# Fitting an antibody to a clostridial DUF1273 protein

This site on a DUF1273 domain-containing protein from Clostridia poses a mixed chemical problem. A strand, a helix and nearby loops place backbone groups, greasy side chains and charges close together, and a binder must cover the nonpolar parts without leaving buried polar groups unpaired.

Target sequence: MPRESTACFTGHRPEKLPWGYNEADMRCFVLKAELSKMILQAYGCGYTHFIAGGALGADMYAAEAVLELKRTHTDITLELALPFPTFNMNLRGELRERFDTIVLRADKATVCAESYTPYAYMRRNAYMVDSSELLIAIYDHRPGGTKNTVEYARKKGRGIWLLHP

Starting antibody Fv: VH: EVQLVESGGGLVQPGGSLRLSCAASGFTSILDITHWVRQAPGKGLEWVASINALGVRTSYADSVKGRFTISADTSKNTAYLQMNSLRAEDTAVYYCARSRDYTIPGSGGALPLYYWGQGTLVTVSS VL: DIQMTQSPSSLSASVGDRVTITCRASQSIGYDLAWYQQKPGKAPKLLIYSASRLYSGVPSRFSGSRSGTDFTLTISSLQPEDFATYYCQQDYGPRYPTTFGQGTKVEIK

A model of the two together, with the target as the first chain:
Amino acid sequence: MPRESTACFTGHRPEKLPWGYNEADMRCFVLKAELSKMILQAYGCGYTHFIAGGALGADMYAAEAVLELKRTHTDITLELALPFPTFNMNLRGELRERFDTIVLRADKATVCAESYTPYAYMRRNAYMVDSSELLIAIYDHRPGGTKNTVEYARKKGRGIWLLHP
Amino acid sequence: EVQLVESGGGLVQPGGSLRLSCAASGFTSILDITHWVRQAPGKGLEWVASINALGVRTSYADSVKGRFTISADTSKNTAYLQMNSLRAEDTAVYYCARSRDYTIPGSGGALPLYYWGQGTLVTVSS
Amino acid sequence: DIQMTQSPSSLSASVGDRVTITCRASQSIGYDLAWYQQKPGKAPKLLIYSASRLYSGVPSRFSGSRSGTDFTLTISSLQPEDFATYYCQQDYGPRYPTTFGQGTKVEIK
């Protein structure tokens, strides 16, 4: 897919979100609605390929929002960018079923290292930014992987659209 | 590293049944696809069936459709080929092989049959 | 069904020779073609995928190319361990059955 029509996502895991793992919180519903609107706006700007990570929290919100919009916008495609092949295989129950469903419905998967390494997550984040013209970030300026990804996107001259959780 | 070990081959009469197993050891991924490929004595390779790691998507060669069933047990990292109504032309070494339905940046696209087992012989004879 | 026509069926060559094997698809398959090596009594091994990409650990003397529906495996300088049977395979994704060519046996002259 051309970089010029590709957008990617970054954002916090549940531990850094105001509602944590409680997605029934109204703030989570509001964020998801705003995320869906932003994805549709990106689509209106010519972005048709979306790259999301598979982590709990922002990554899954983004993947699910893209998959929902795909139902009515059939030229939208989802790519999952995972850090290593066994990523999330330790998940159980509903969280695992959720991840498995996203994997099954995605159009493409990219795995950024052949096995776990300390750097696999950073390589995955760099891959997403390197492949995209736009980064949509669920981000509140706190230190961590999301901040590092946003700064990398700025260094690369990518567009950055922010959603405050 | 992945290793694939087939088992369950043997001698069976025409019309009989046999169940082959493909046990994986080492690293596996939800994005792996398991295949059965057979090779009759002195002949080339023939694809038989495929199944994804979730057990949801299966496909079969026309020559075996309706007679063979592929399945997977993810808790055991094992795929199975149930072979019914066996015929003499089903005589072959049966290999299991693995492809991956994902790419690795810098390494190119999805990989076709990048790991193969050693094979198990099925002989269909009266 | 997609037919893969592989040629030649066998060839004789000496160590150091440049060897070329061809495979033709009966319809367009893009770059969805793989090459495998098989030695007697052993399972096949992947050499080339996506028509021209070298699989990890495969010596650089192996290469693949595409021209339309014609695909070529080349061994630039044949080595003693390269005497084997070679198969092409179309892998046109989950919508089509995968199909192998009939094989090419490379023998020592």

All structures and binding effects here come from computation, not from experiment. Residues are numbered sequentially along each chain, without a standard antibody scheme.

At the start, heavy-chain CDR-H3 lies along the target strand at A109–V111, while CDR-H1 and CDR-H2 reach the target helix at D100–L104. Each design is made from, and compared with, the best so far, called the template.

## 1. What does light-chain D91F do?

Light-chain D91, in CDR-L3, has no lasting contact with the target. Predicted binding is essentially unchanged, and the template stays. The phenylalanine finds no partner either, which probably explains why so large a chemical change matters so little.

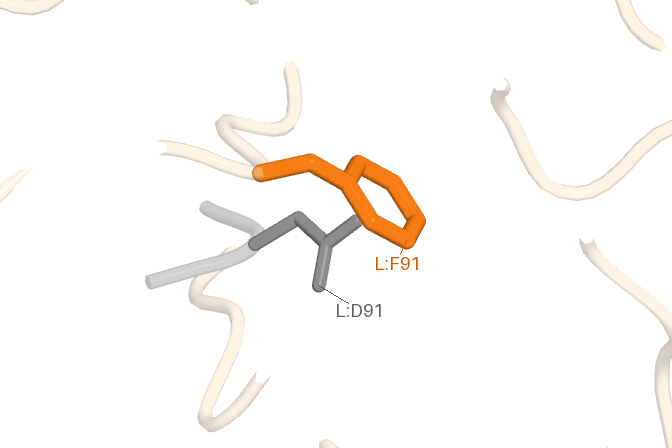
Light-chain D91F has no target residue near enough to draw; close-ups show old side chains in gray, new ones in orange and target residues in blue. Throughout, dashed lines are the polar contacts of just the one model drawn; the text goes by what most predictions agree on, which may be fewer bonds.

## 2. What happens with heavy-chain G109S?

Heavy-chain G109 sits in CDR-H3 without steadily touching the target. The mutation is disfavored by the calculation and is dropped. No reliable pose emerges, so contacts cannot explain the result, though the loop may need a backbone shape that glycine adopts more easily.

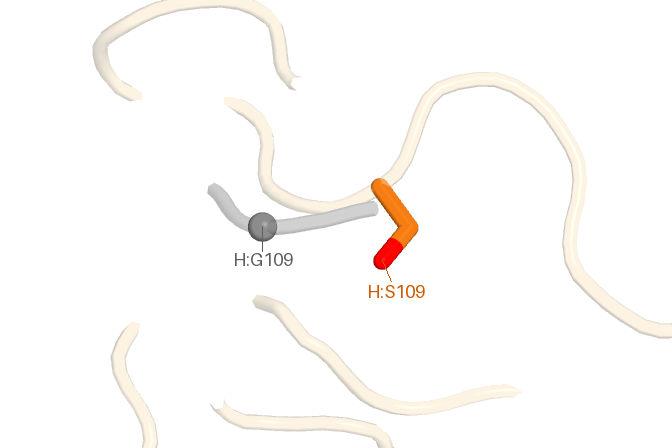
Heavy-chain G109S, with no target residue close enough to show.

## 3. How does heavy-chain F27L+Y102G fare?

Heavy-chain F27, in CDR-H1, rests against target P85 and T86, while Y102, in CDR-H3, covers target P85, A109 and V111. Predicted binding is much weaker, and the template is retained. The complex has no dependable pose. Removing both aromatic rings plausibly uncovers the nonpolar patch around target P85, but neither mutation can be blamed alone.

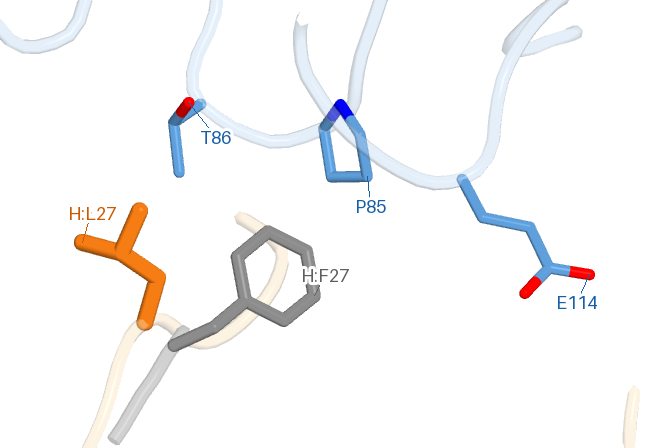
Heavy-chain F27L, overlaid on the template's pose, with target P85, T86 and E114.

## 4. What follows from heavy-chain D32Y?

Heavy-chain D32, in CDR-H1, makes no steady target contact. This design is predicted to bind better and becomes the template.

The tyrosine does not engage the target either, but its neighbors adjust. Heavy-chain I30 gains target L104, while heavy-chain F27, S29 and L31 loosen from target T86, P85 and A109, respectively. The benefit may come indirectly through loop shape; the contacts alone do not account for it.

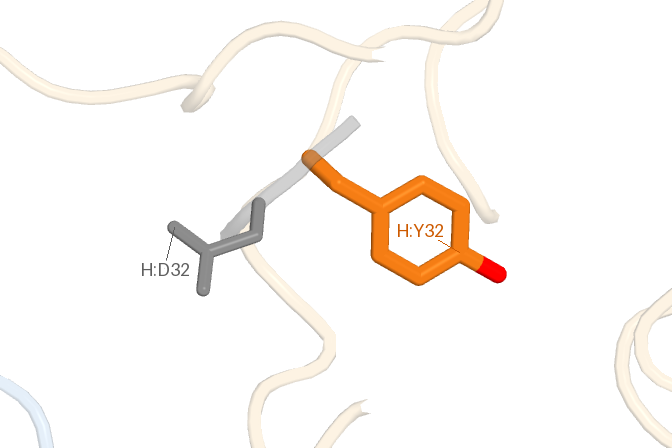
Heavy-chain D32Y, with no target residue within drawing range.

## 5. What does heavy-chain I104T+S107R change?

Both positions are in CDR-H3, where I104 leans on target E114 and S107 has no regular partner. The calculation favors the pair, which is carried forward.

Heavy-chain T104 hydrogen-bonds to the backbone of target V111, and R107 lies against target E114, forming a salt bridge. A positive group probably suits that acidic loop residue better than isoleucine does, while the threonine adds a polar link to the strand. Their separate contributions are unknown.

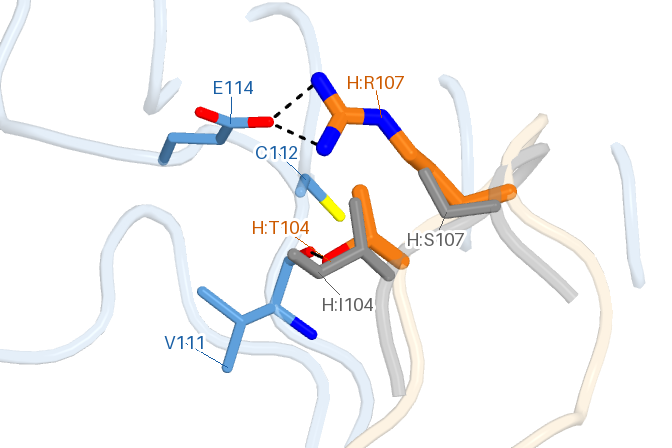
Heavy-chain I104T+S107R beside target V111, C112 and E114.

## 6. How does heavy-chain T28V+Y102R compare?

Heavy-chain T28, in CDR-H1, only grazes target T86 and M89, and Y102 covers target P85, A109 and V111. The design is predicted to bind far worse and is discarded. Its pose is uncertain. A charged arginine seems a poor replacement for a ring on this nonpolar patch, although the valine may also contribute.

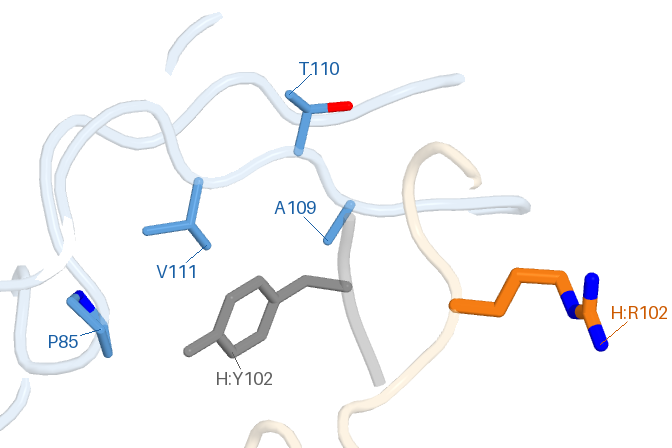
Heavy-chain Y102R, placed on the template's pose, with target P85, A109, T110 and V111.

## 7. What about heavy-chain T28S+Y102L?

Heavy-chain T28 again starts in light contact with target T86 and M89, and Y102 against target P85, A109 and V111. The calculation strongly disfavors this pair, leaving the template in place. No trustworthy pose is found. Leucine is hydrophobic but lacks tyrosine's flat face and hydroxyl, so greasiness alone may be insufficient; the serine's effect cannot be separated out.

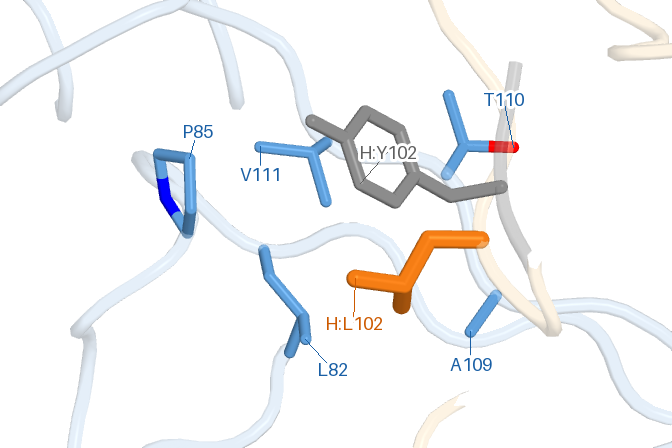
Heavy-chain Y102L near target L82, P85, A109, T110 and V111.

## 8. What comes of heavy-chain L54T+R107K?

Heavy-chain L54, in CDR-H2, touches target L104, and R107 makes the salt bridge to target E114. Predicted binding is weaker, so neither mutation is kept.

Heavy-chain T54 still meets target L104, but K107 only brushes target E114 and the salt bridge disappears. That loss is the likelier cause, since lysine keeps the charge but lacks arginine's reach and broad hydrogen-bonding group. The threonine could share responsibility.

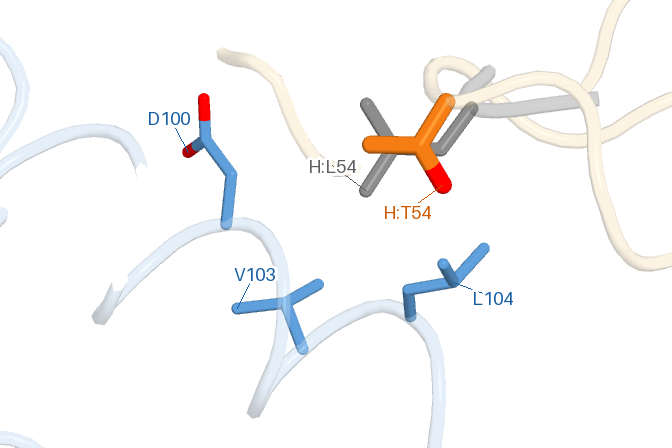
Heavy-chain L54T with target D100, V103 and L104.

## 9. What is the effect of heavy-chain P105L?

Heavy-chain P105, in CDR-H3, nestles against target T110, C112 and Y127. With leucine, the antibody is predicted to bind much worse, and proline stays.

The pose shifts. Heavy-chain L105 still touches target C112 and Y127 and makes a backbone hydrogen bond with target V111, but it loses target T110, and heavy-chain T104 loses its own bond to target V111. Proline's compact, rigid ring probably holds the loop in register with the strand.

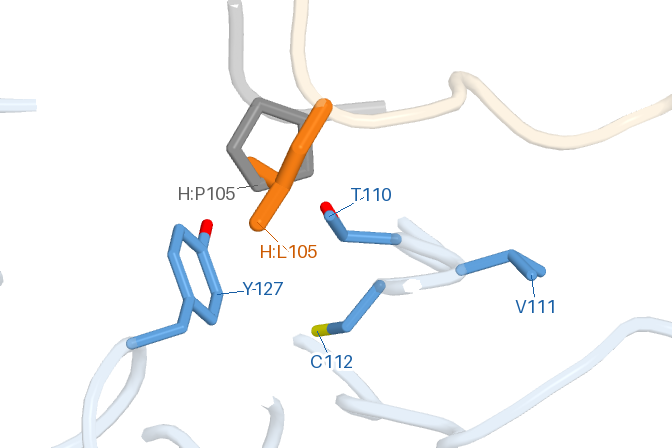
Heavy-chain P105L among target T110, V111, C112 and Y127.

## 10. Where does heavy-chain S29Q+R57L lead?

Heavy-chain S29, in CDR-H1, skims target P85, while R57, in CDR-H2, hydrogen-bonds to the backbone of target A106. The pair is heavily disfavored by the calculation and is set aside.

Heavy-chain Q29 makes only glancing contact with target P85 and M89, and L57 has no steady partner, though L31 regains target A109. Leucine's side chain cannot replace the hydrogen bond, which may explain part of the decline.

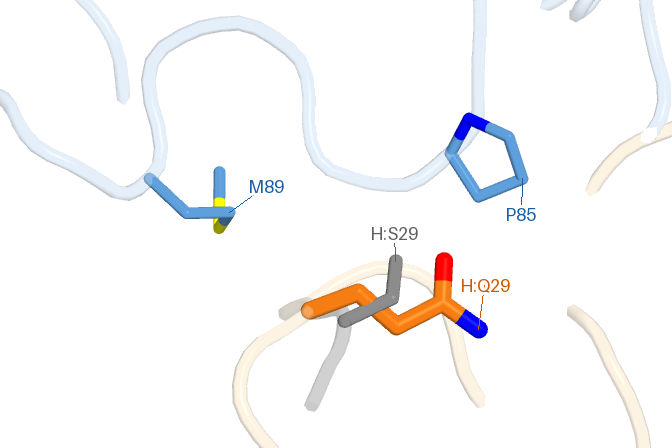
Heavy-chain S29Q next to target P85 and M89.

## 11. What does heavy-chain L54S+L113F bring?

Heavy-chain L54 rests on target L104, whereas L113, in CDR-H3, has no stable target contact. Predicted binding is stronger, and this design is the new template.

Heavy-chain S54 keeps touching target L104, and F113 stays clear of the target. Elsewhere, the heavy-chain T28 backbone gains a hydrogen bond to target R96, while heavy-chain L31 settles against target A109 and T104 against target V111. A smaller residue at 54 might let the loops seat better, but this pair alone cannot assign the credit.

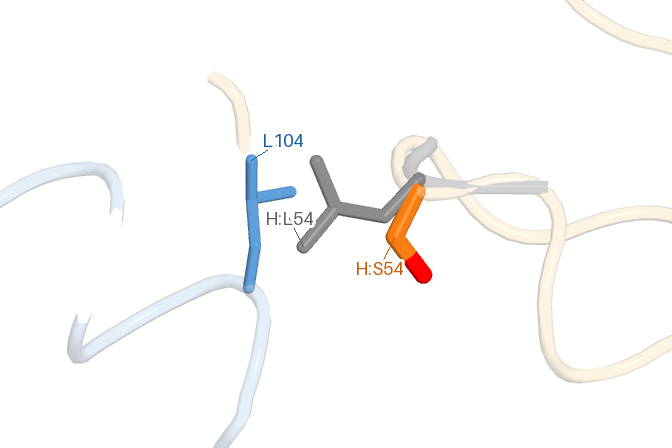
Heavy-chain L54S by target L104, with the previous binder overlaid on the new pose.

## 12. What happens on reverting with heavy-chain S54L?

Heavy-chain S54 touches target L104, and this mutation restores leucine while leaving F113. The design is predicted to bind worse, so serine remains.

Heavy-chain L54 reaches target D100 as well as L104, and heavy-chain S29, I30 and V56 pick up target P85, M89 and L104, respectively. However, the bond to target R96 is lost, heavy-chain I30 leaves target L104, and heavy-chain L31 leaves target V103. This isolates a predicted advantage for serine, perhaps because leucine's bulk displaces CDR-H1 from the helix.

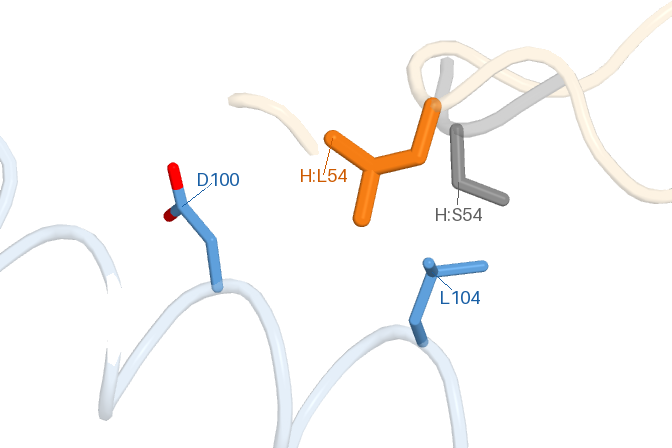
Heavy-chain S54L with target D100 and L104, the previous binder superposed on the new pose.

## 13. How does heavy-chain D101N+Y102M turn out?

In CDR-H3, D101 lightly touches target A109, and Y102 lies on target A109 and V111. Predicted binding is far weaker, and both mutations are dropped. The pose cannot be placed with confidence. Glycine, arginine, leucine and methionine at heavy-chain 102 all accompany this outcome, suggesting that the tyrosine matters, although each comes with a second mutation.

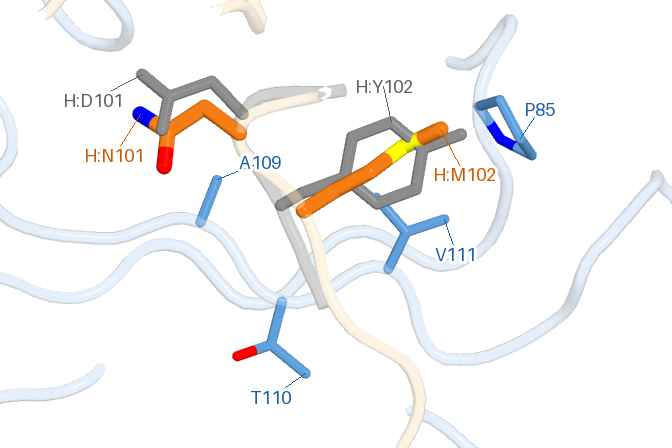
Heavy-chain D101N+Y102M near target P85, A109, T110 and V111.

## 14. What does heavy-chain I30R do?

Heavy-chain I30, in CDR-H1, sits against target D100, V103 and L104. Arginine is favored by the calculation and joins the template.

Heavy-chain R30 gives up target V103 but keeps target D100 and L104, adding a salt bridge to D100. Heavy-chain framework residue T74 also meets target L104. Arginine likely suits this mixed helix face because its hydrocarbon stem can cover the leucine while its tip pairs with the aspartate.

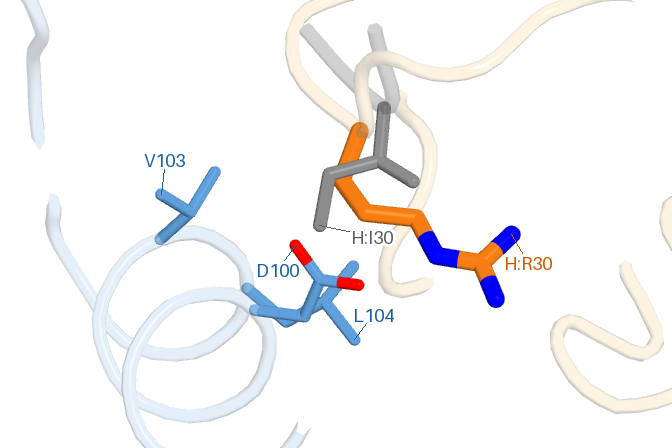
Heavy-chain I30R facing target D100, V103 and L104.

## 15. What results from heavy-chain T28Q+S54K?

Heavy-chain T28 bonds through its backbone to target R96, and S54 contacts target L104. This design is predicted to bind much worse, and the template stands.

The pose moves, leaving heavy-chain Q28 only grazing target P85, M89 and F99, without the R96 bond. Heavy-chain K54 still touches target L104 and hydrogen-bonds to the backbone of target L104 and A106. Meanwhile, heavy-chain L31, T74 and T104 lose their side-chain fit against target A109, L104 and V111, respectively. Either longer side chain could be upsetting the wider interface.

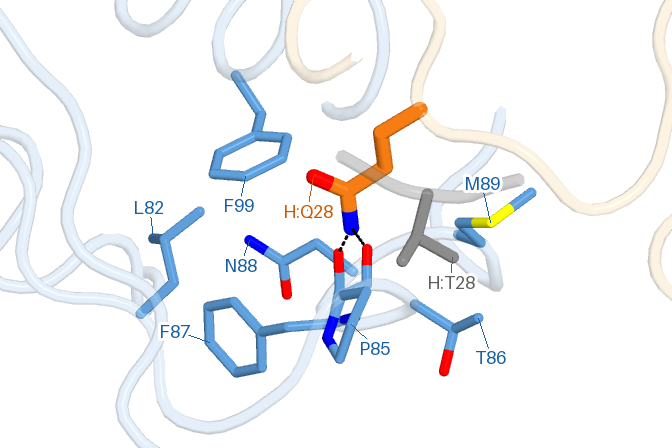
Heavy-chain T28Q with target L82, P85, T86, F87, N88, M89 and F99, the previous binder overlaid on the new pose.

## What does this target want from a binder?

The best overall is design 14, carrying heavy-chain I30R+D32Y+L54S+I104T+S107R+L113F. It is predicted to bind far better than the starting antibody, with a confidently modelled interface.

Final sequence: VH: EVQLVESGGGLVQPGGSLRLSCAASGFTSRLYITHWVRQAPGKGLEWVASINASGVRTSYADSVKGRFTISADTSKNTAYLQMNSLRAEDTAVYYCARSRDYTTPGRGGALPFYYWGQGTLVTVSS VL: DIQMTQSPSSLSASVGDRVTITCRASQSIGYDLAWYQQKPGKAPKLLIYSASRLYSGVPSRFSGSRSGTDFTLTISSLQPEDFATYYCQQDYGPRYPTTFGQGTKVEIK

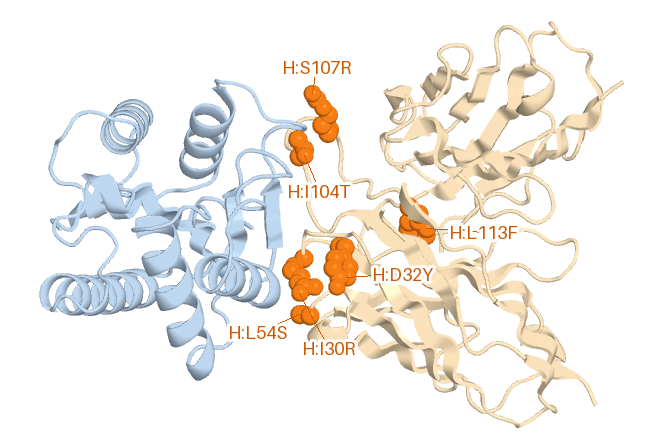
The final complex, with the target pale blue, the binder pale orange and side chains that differ from the start as orange spheres.

Along the target strand, the predictions favor a closely fitted CDR-H3. Heavy-chain Y102 supplies an aromatic face for target P85, A109 and V111, and T103 pairs backbone to backbone with target A109 and V111. Heavy-chain T104 adds a small hydrogen-bonding side chain, and P105 sets a rigid ring against target T110, C112 and Y127.

Opposite the acids they favor arginine, with heavy-chain R30 at target D100 and R107 at target E114. Along the helix they favor a small serine at heavy-chain 54 beside target L104, hydrophobic heavy-chain L31 on target V103 and A109, and a heavy-chain T28 backbone that can reach target R96.

The calculations argue against replacing heavy-chain P105 with leucine, G109 with serine or S54 with leucine. On the less direct evidence of paired mutations, they also discourage replacing heavy-chain Y102 or R57, exchanging R107 for lysine, or lengthening positions 28 and 54 together. A new local contact is not enough if it unseats the rest of the interface.